Fitting an antibody to a helical face of a bacterial PIN family toxin

An exposed hydrophobic patch bordered by charges poses a double problem: a binder must cover the nonpolar surface closely without stranding the polar groups around it. Such a site, formed mostly by helices, was presented to an antibody Fv by a putative bacterial toxin-antitoxin system toxin component of the PIN family. All structures and binding outcomes described here were computed by a predictive model, not measured.

Target sequence: MYICYHLLMKIVIDTSVWISALITKDSKARELLRLVFQGKLYPQISEALFREYEDVMKRKKIQNLTPLNQLEQNELFEAYLFTCEWNEIYYMWRPNLKDENDNFVVELAVASGAEALITYNVKDFKNAELIFKHKIITPEDFIKEML

Starting antibody: VH: EVKLEESGGGLVQPGGSMKLSCAASGFDIFRALYDWVRQSPEKGLEWVAEIGDLDIPGAIHYAESVKGRFTVSRDDSKSSVYLQMNSLRAEDTGIYYCSGVRGLYWGQGTLVTVSA VL: QVVLTQSPGIMSASPGEKVTITCSASSSVRIIYWFQQKPGTSPKLWIYSTSRLASGVPARFRGSGSGTSYSLTISRMEAEDAATYYCQQRSSYPLTFGGGTKLEIK

Computed backbone of the complex, before any changes:
């Protein structure tokens, strides 16, 4: 039992959840990040997901919505990346999702052995259920059902 | 800018007690996982204790060499972490660092000398 | 307890020389962290998740490894790289550091 806390539940947090945590102070996305920083969850990341986070964070729409100044955003992002396990993804087979940006997230979830892919866009991943056999779930439902 | 500052070190006799403090300042949206790490010429860096969110079971861990003698605690209203050290031994001598977010942040350290 | 054994304990390298520091674990670990420390200063996170460079770390540094065998490599030694390097595991309690490798410039 004690070892189970050190063998943390592997999760993938997609970009929709990351952005929600930047924008909304009391969201379940921020509660999820609090659990990550407290050592309860083990987020998985790849170069592709990292670059998508960076790209979306730079957008003017997101910058106008976040209450965080640039220093706070940088500190939060660096701290989050430090908590992640980085995966090198070798694409031997790809999911055939409509949005190519969603393919790399599913590939990461499969390759890392994640127990959950946490997203606000669950419907966009319905075809991924053919290859990812664990939960594709919102932050709210993840906190309620799997913790 | 996140900063950590240790205090409370000094000279203490074997068998004595001492309490170290680590004050965090700057931006802190999320509660952090804190470690106490000590350093001596003989042993290099040595992990001492870890404290996370007290609302979660299993938040506190100790190195075997300090179990029963050291107690780590936190006061989030003061953004502070503490290390109560009892029954001190010469081998506890070293620089004590407070480290946050699994080693992303470090204080400058506070020297503890246990000497007769 | 996972024992981390760093090799070598002390080494010197000339400017431009390739440097490799190893960290061997007594049992398998998932990832290794590396810290750099210069005299009179606190340790700094240098490499995390085995292979990712911390912010501000020069690109000449590389981390690699898996299982029980990990390394930190400097492709071309520079004078500012002279420091002590420690590896750390956080896969099981107690958390442990390697004994350190003191890297000196010739």
């Amino acid at each position: 039992m004690y070892i189970c806390y050190h063998l943390l539940m592997k999760i993938v947090i997609d970009t929709s959840v990351w952005i929600s945590a930047l924008i909304t102070k009391d969201s379940k996305a921020r509660e999820l990040l609090r659990l990550v920083f407290q050592g309860k969850l083990y987020p998985q990341i790849s170069e592709a997901l990292f670059r998508e986070y960076e790209d979306v964070m730079k957008r003017k729409k997101i910058q106008n919505l976040t209450p965080l100044n640039q220093l706070e955003q940088n500190e939060l992002f660096e701290a989050y990346l430090f908590t992640c396990e980085w995966n090198e993804i070798y694409y031997m087979w790809r999911p055939n999702l409509k949005d190519e940006n969603d393919n790399f997230v599913v590939e990461l979830a499969v390759a890392s052995g994640a127990e959950a892919l946490i997203t606000y866009n669950v419907k966009d991943f319905k075809n991924a259920e053919l290859i990812f056999k664990h939960k594709i779930i919102t932050p709210e439902d993840f906190i309620k059902e799997m913790l | 800018e996140v900063k950590l500052e240790e205090s409370g070190g000094g000279l203490v006799q074997p068998g004595g007690s001492m309490k170290l403090s680590c004050a965090a300042s700057g931006f802190d949206i999320f509660r952090a996982l804190y470690d106490w790490v000590r350093q001596s010429p003989e042993k290099g860096l040595e992990w001492v204790a870890e404290i996370g969110d007290l609302d979660i079971p299993g938040a506190i861990h100790y190195a075997e060499s300090v179990k029963g003698r050291f107690t780590v605690s936190r006061d989030d209203s003061k953004s502070s972490v503490y290390l109560q050290m009892n029954s001190l031994r010469a081998e506890d001598t070293g620089i004590y660092y407070c480290s946050g977010v699994r080693g992303l942040y470090w204080g400058q350290g506070t020297l503890v000398t246990v000497s007769a | 307890q996972v024992v981390l054994t760093q090799s070598p304990g002390i080494m010197s390298a000339s400017p431009g020389e390739k440097v490799t520091i190893t960290c061997s674990a007594s049992s398998s670990v998932r990832i290794i962290y590396w810290f750099q420390q210069k005299p009179g200063t606190s340790p700094k996170l240098w490499i995390y998740s085995t292979s990712r460079l911390a912010s501000g770390v020069p690109a000449r540094f590389r981390g690699s490894g898996s299982g029980t065998s990990y390394s930190l490599t400097i492709s071309r030694m520079e004078a500012e790289d002279a420091a002590t390097y420690y590896c750390q595991q956080r896969s099981s309690y107690p958390l442990t550091f390697g004994g350190g490798t003191k890297l000196e410039i010739k």

Antibody residues carry the prefix H: or L: for the heavy or light chain and are numbered sequentially along each; target residues have no prefix. At the start, CDR-H1 lay against L33, F37, L68 and L76, while CDR-H3 and the light chain surrounded F82. Each round compared one substitution with the parent sequence, the best design up to that point.

The first round made L:I31V in CDR-L1, where the isoleucine only grazed Y42. Predicted binding was essentially unchanged, and the parent sequence was kept. Valine made no lasting contact, suggesting that the missing methyl group had contributed little.

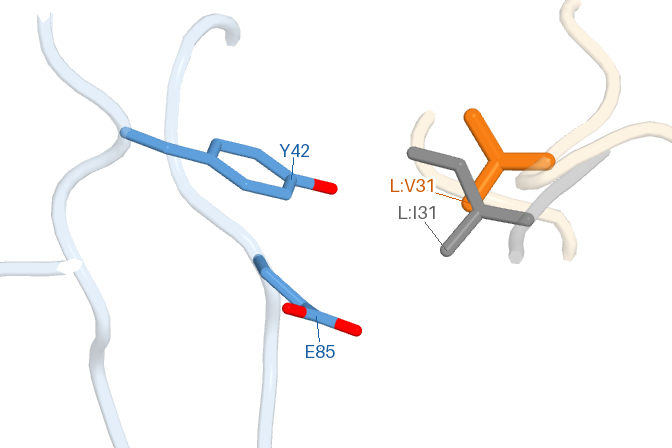
L:I31V near Y42 and E85, with the old side chain in gray, the new one in orange and target residues in blue. Dashes in these pictures mark polar contacts in a single prediction; only those that persist from model to model count as bonds in the text.

L:Y48N replaced a framework tyrosine that rested against L81, F82 and W86. The variant ranked lower and was dropped. No reliable pose emerged, so its contacts were unknown, but a small polar amide would probably cover this hydrophobic cluster poorly.

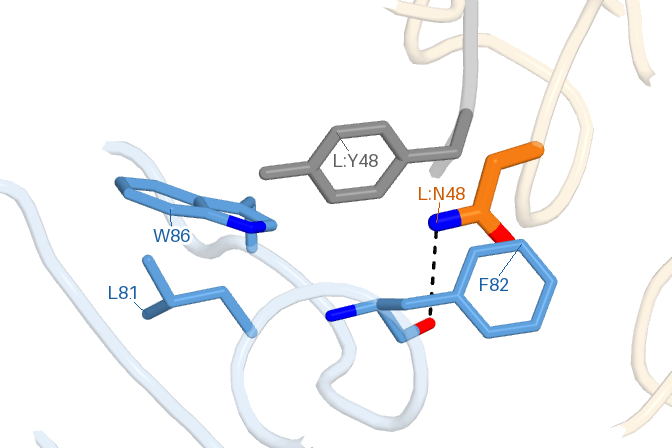
L:Y48N with target residues L81, F82 and W86.

L:Y48R exchanged the same ring, with the same neighbours, for a long cationic side chain. Predicted binding was far weaker, and the tyrosine stayed. Again the complex could not be placed with confidence. Together, these variants suggested that length could not replace a flat aromatic surface, and that charge was especially costly here.

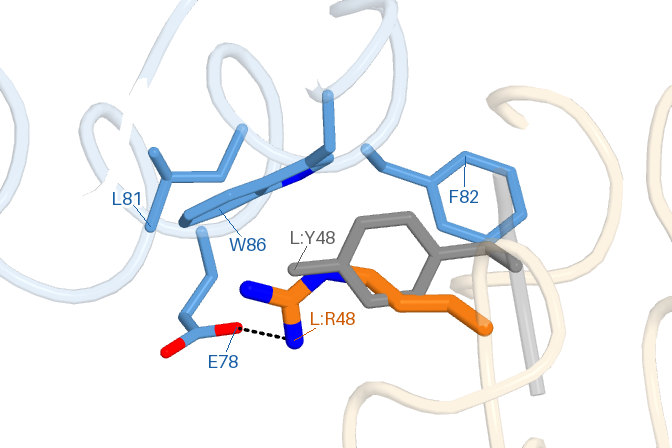
L:Y48R with E78, L81, F82 and W86.

In CDR-H1, H:L33M altered a leucine that brushed F37 and Q38. The ranking hardly moved, so leucine was retained. Methionine settled against Q38, but its flexibility may have offset whatever the closer fit offered.

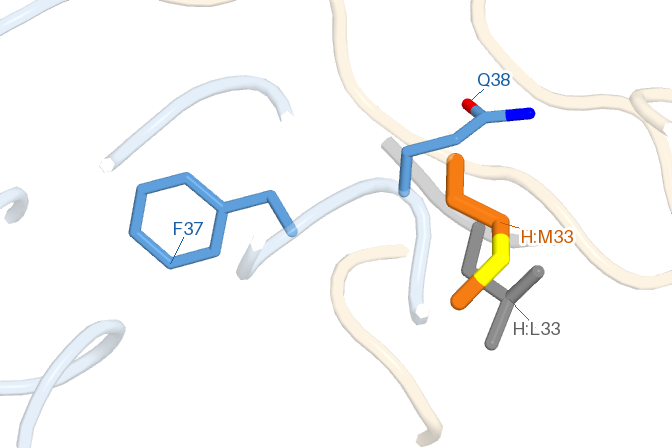
H:L33M beside F37 and Q38.

H:R31I removed a charge from the same loop, at a position also in faint contact with F37 and Q38. It was expected neither to help nor to hurt and was not adopted. Isoleucine found no stable partner, although H:V2 gained packing against E75, and H:F30 against E75 and A79. The arginine side chain appeared dispensable.

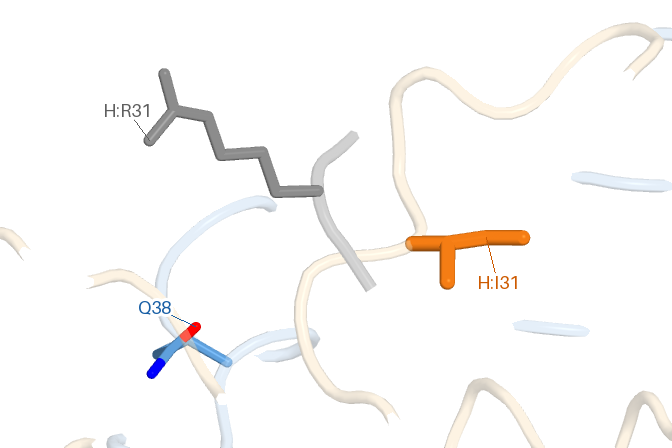
H:R31I near Q38.

L:R90N changed a CDR-L3 arginine that had no persistent contact with the target. Predicted binding became far stronger, and this design became the parent sequence. Asparagine did not engage the target either, but H:V101 now met F82 and L:R30 met Y42, while H:I56 left K40. The effect was presumably indirect: removing a bulky charge near the junction of the two chains may have let neighbouring loops settle.

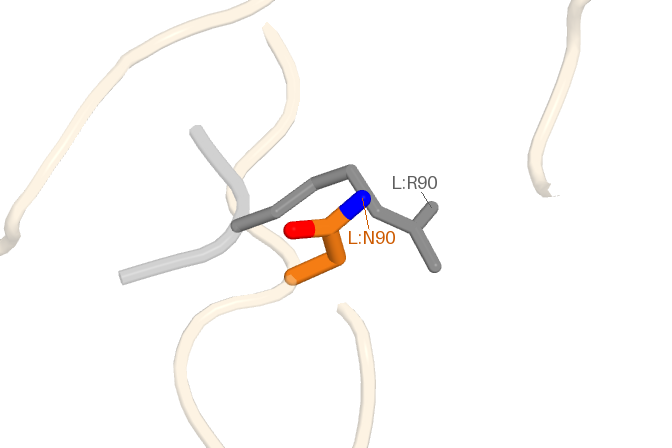
L:R90N, with no target residue close enough to be drawn.

H:V101I enlarged the CDR-H3 valine that now lay against F82. The variant ranked about level with the parent sequence, which was kept. Isoleucine also contacted F82, so the extra carbon seemed to be accommodated without benefit.

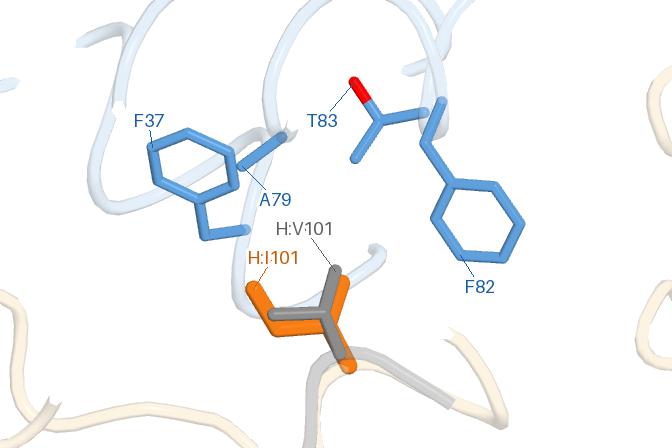
H:V101I among F37, A79, F82 and T83.

H:V101S put a small hydroxyl-bearing residue at that same contact with F82. This was expected to hurt, and valine remained. Serine scarcely reached the ring, and H:V2 lost its backbone hydrogen bond to E75, though H:I56 gained L35 and K40. The position apparently needed at least a valine's worth of nonpolar bulk.

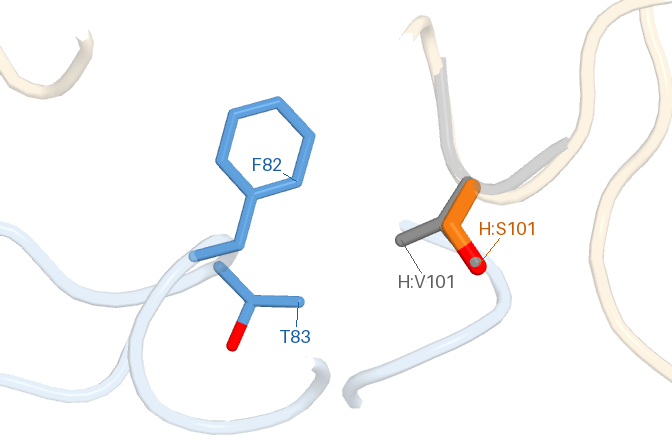
H:V101S beside F82 and T83.

L:R30K kept the positive charge of a CDR-L1 arginine that leaned on Y42. Predicted binding weakened, and the substitution was set aside. Lysine held no steady contact; elsewhere, H:F30 lost the target's R30 and H:I56 regained K40. A planar guanidinium group can lie against an aromatic ring as an amine cannot, which may explain why charge alone did not suffice.

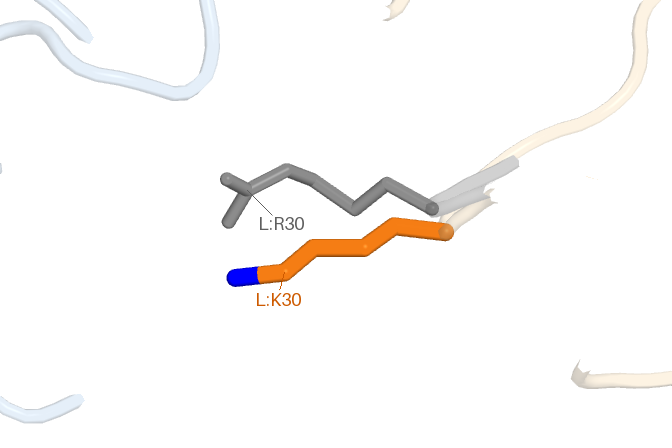
L:R30K, with the old binder laid onto the new pose and no target residue close enough to be drawn.

H:A32I added bulk in CDR-H1, where alanine only skimmed Q38. The design ranked higher and took over as the parent sequence. Isoleucine packed against F37, while H:I29 gained the target's R30 and H:I56 gained L35. The branched side chain probably filled space beside F37 that a methyl group had left open.

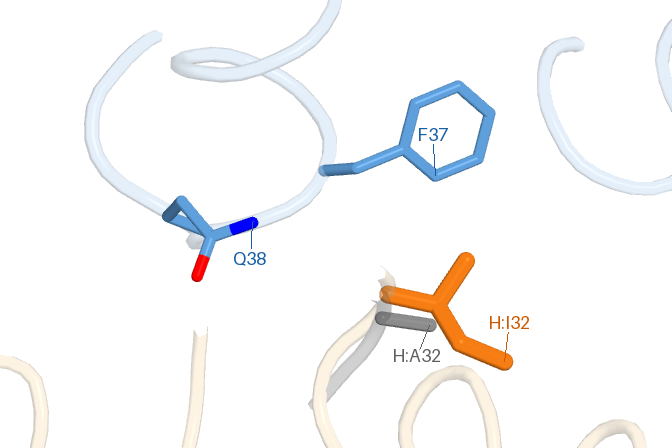
H:A32I next to F37 and Q38.

L:R52Y replaced a CDR-L2 arginine that formed a salt bridge with E47 and lay against W86. It ranked lower and was not carried forward. Tyrosine preserved the W86 contact but not the ion pair, and contacts of H:I29 with L68 and L:I31 with Y42 also disappeared. Arginine probably suited this spot because it served both an acid and a ring.

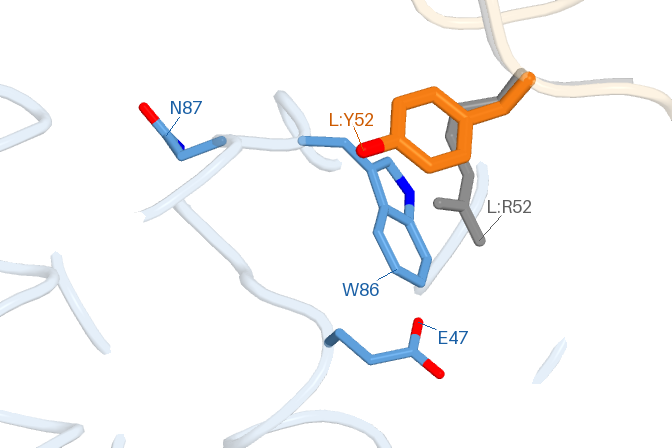
L:R52Y with E47, W86 and N87.

H:I32V trimmed the newly introduced isoleucine that touched F37. Predicted binding stayed much the same, and isoleucine was retained. Valine still reached F37, while H:V101 gained A79 and H:F27 lost E72. Either branched residue seemed able to supply what alanine had lacked.

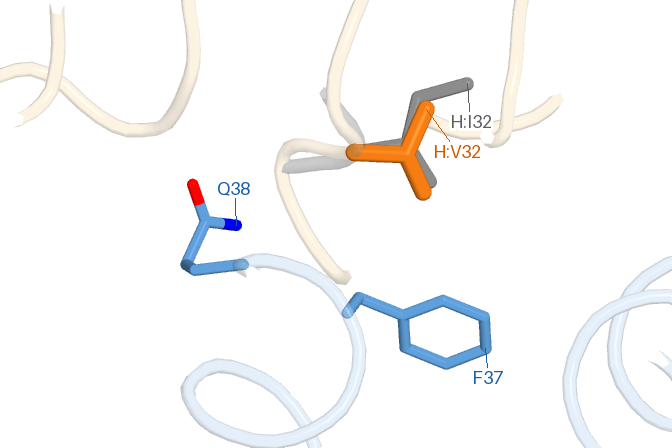
H:I32V next to F37 and Q38.

H:D28L exchanged a CDR-H1 aspartate, which had no regular target partner, for a hydrophobic residue. This was expected to help, and it entered the parent sequence. Leucine likewise stayed clear of the target; H:V101 gained F37, while H:F27 lost L76 and H:I56 lost L35. These shifts did not clearly explain the gain, though removing an acid from a loop near E72 and E75 may have eased repulsion.

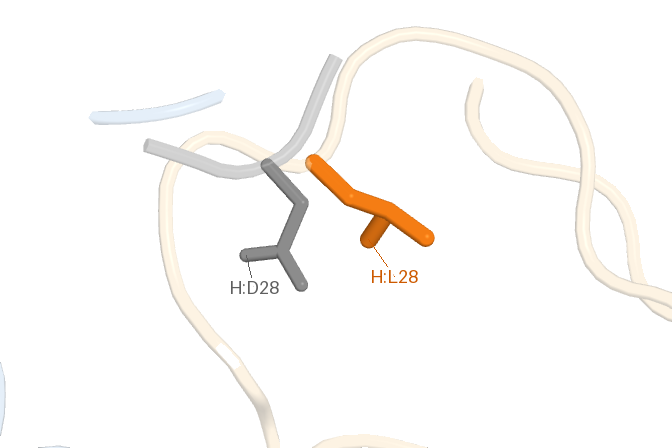
H:D28L, with no target residue within drawing range.

H:D53N neutralized a CDR-H2 aspartate that by then packed against Q38 and hydrogen-bonded to it through the antibody backbone. The variant ranked far lower, so aspartate stayed. Asparagine still touched and hydrogen-bonded to Q38, but H:V2 and H:Y105 lost their packing against E75. The local contacts did not account for so large a fall. The charge may have mattered, since this aspartate had paired with R34 in the starting design.

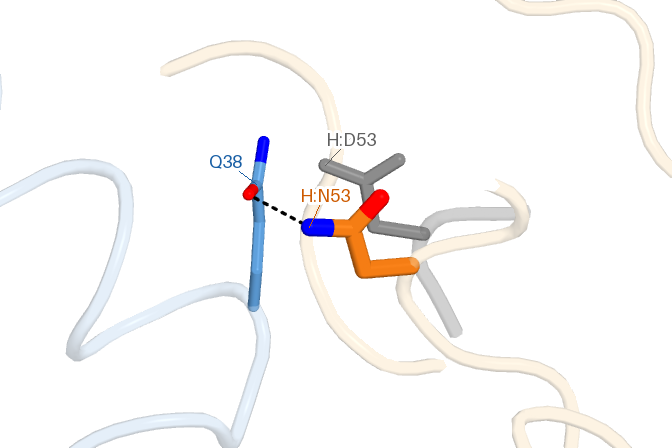
H:D53N at Q38, with the old binder laid onto the new pose.

H:F30M replaced a CDR-H1 phenylalanine nestled among the target's R30, L33, R34, F37 and L76. There was no appreciable change in predicted binding, and the parent sequence stood. Methionine kept L33, R34 and F37 but lost R30 and L76, suggesting that hydrophobic filling mattered more here than aromaticity.

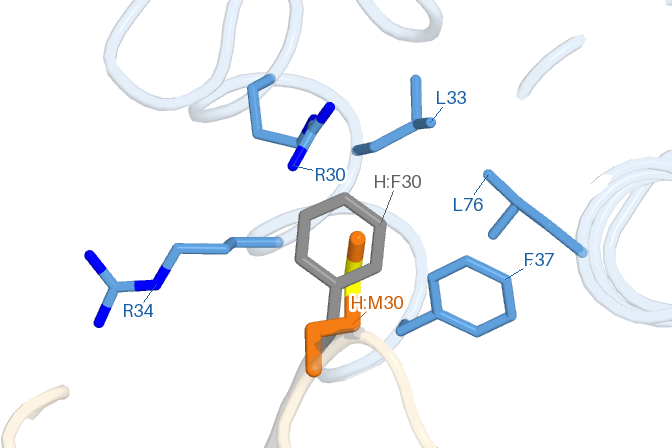
H:F30M among target residues R30, L33, R34, F37 and L76.

The best design overall combined L:R90N, H:A32I and H:D28L. It ranked far higher than the start, and its interface was modelled with confidence.

Final antibody: VH: EVKLEESGGGLVQPGGSMKLSCAASGFLIFRILYDWVRQSPEKGLEWVAEIGDLDIPGAIHYAESVKGRFTVSRDDSKSSVYLQMNSLRAEDTGIYYCSGVRGLYWGQGTLVTVSA VL: QVVLTQSPGIMSASPGEKVTITCSASSSVRIIYWFQQKPGTSPKLWIYSTSRLASGVPARFRGSGSGTSYSLTISRMEAEDAATYYCQQNSSYPLTFGGGTKLEIK

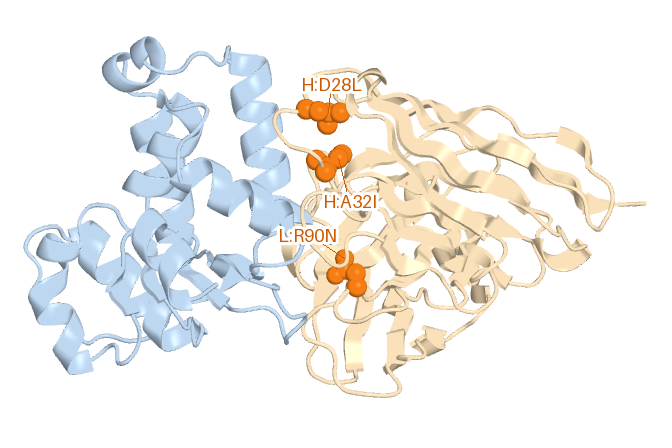
The whole final complex, with the target in pale blue, the binder in pale orange and side chains that differ from the start as orange spheres.

For this target, the predictions favored nonpolar cover around F37 and F82: a large hydrophobe at H:30, tyrosine at L:48, and valine or isoleucine at H:101 and H:32, although H:I32 was not among the final model's steady contacts. H:F27, H:I29, H:L104, L:Y33 and L:L45 also carried the interface but were never varied. At the rim, the predictions favored arginine at L:52 against E47 and W86, arginine at L:30 against Y42, and aspartate at H:53 near Q38 and R34. Away from direct contact, they preferred uncharged residues at L:90 and H:28, namely asparagine and leucine. They argued against small polar or charged replacements facing F82, and against assuming that lysine could stand in for arginine, or asparagine for aspartate, at the rim.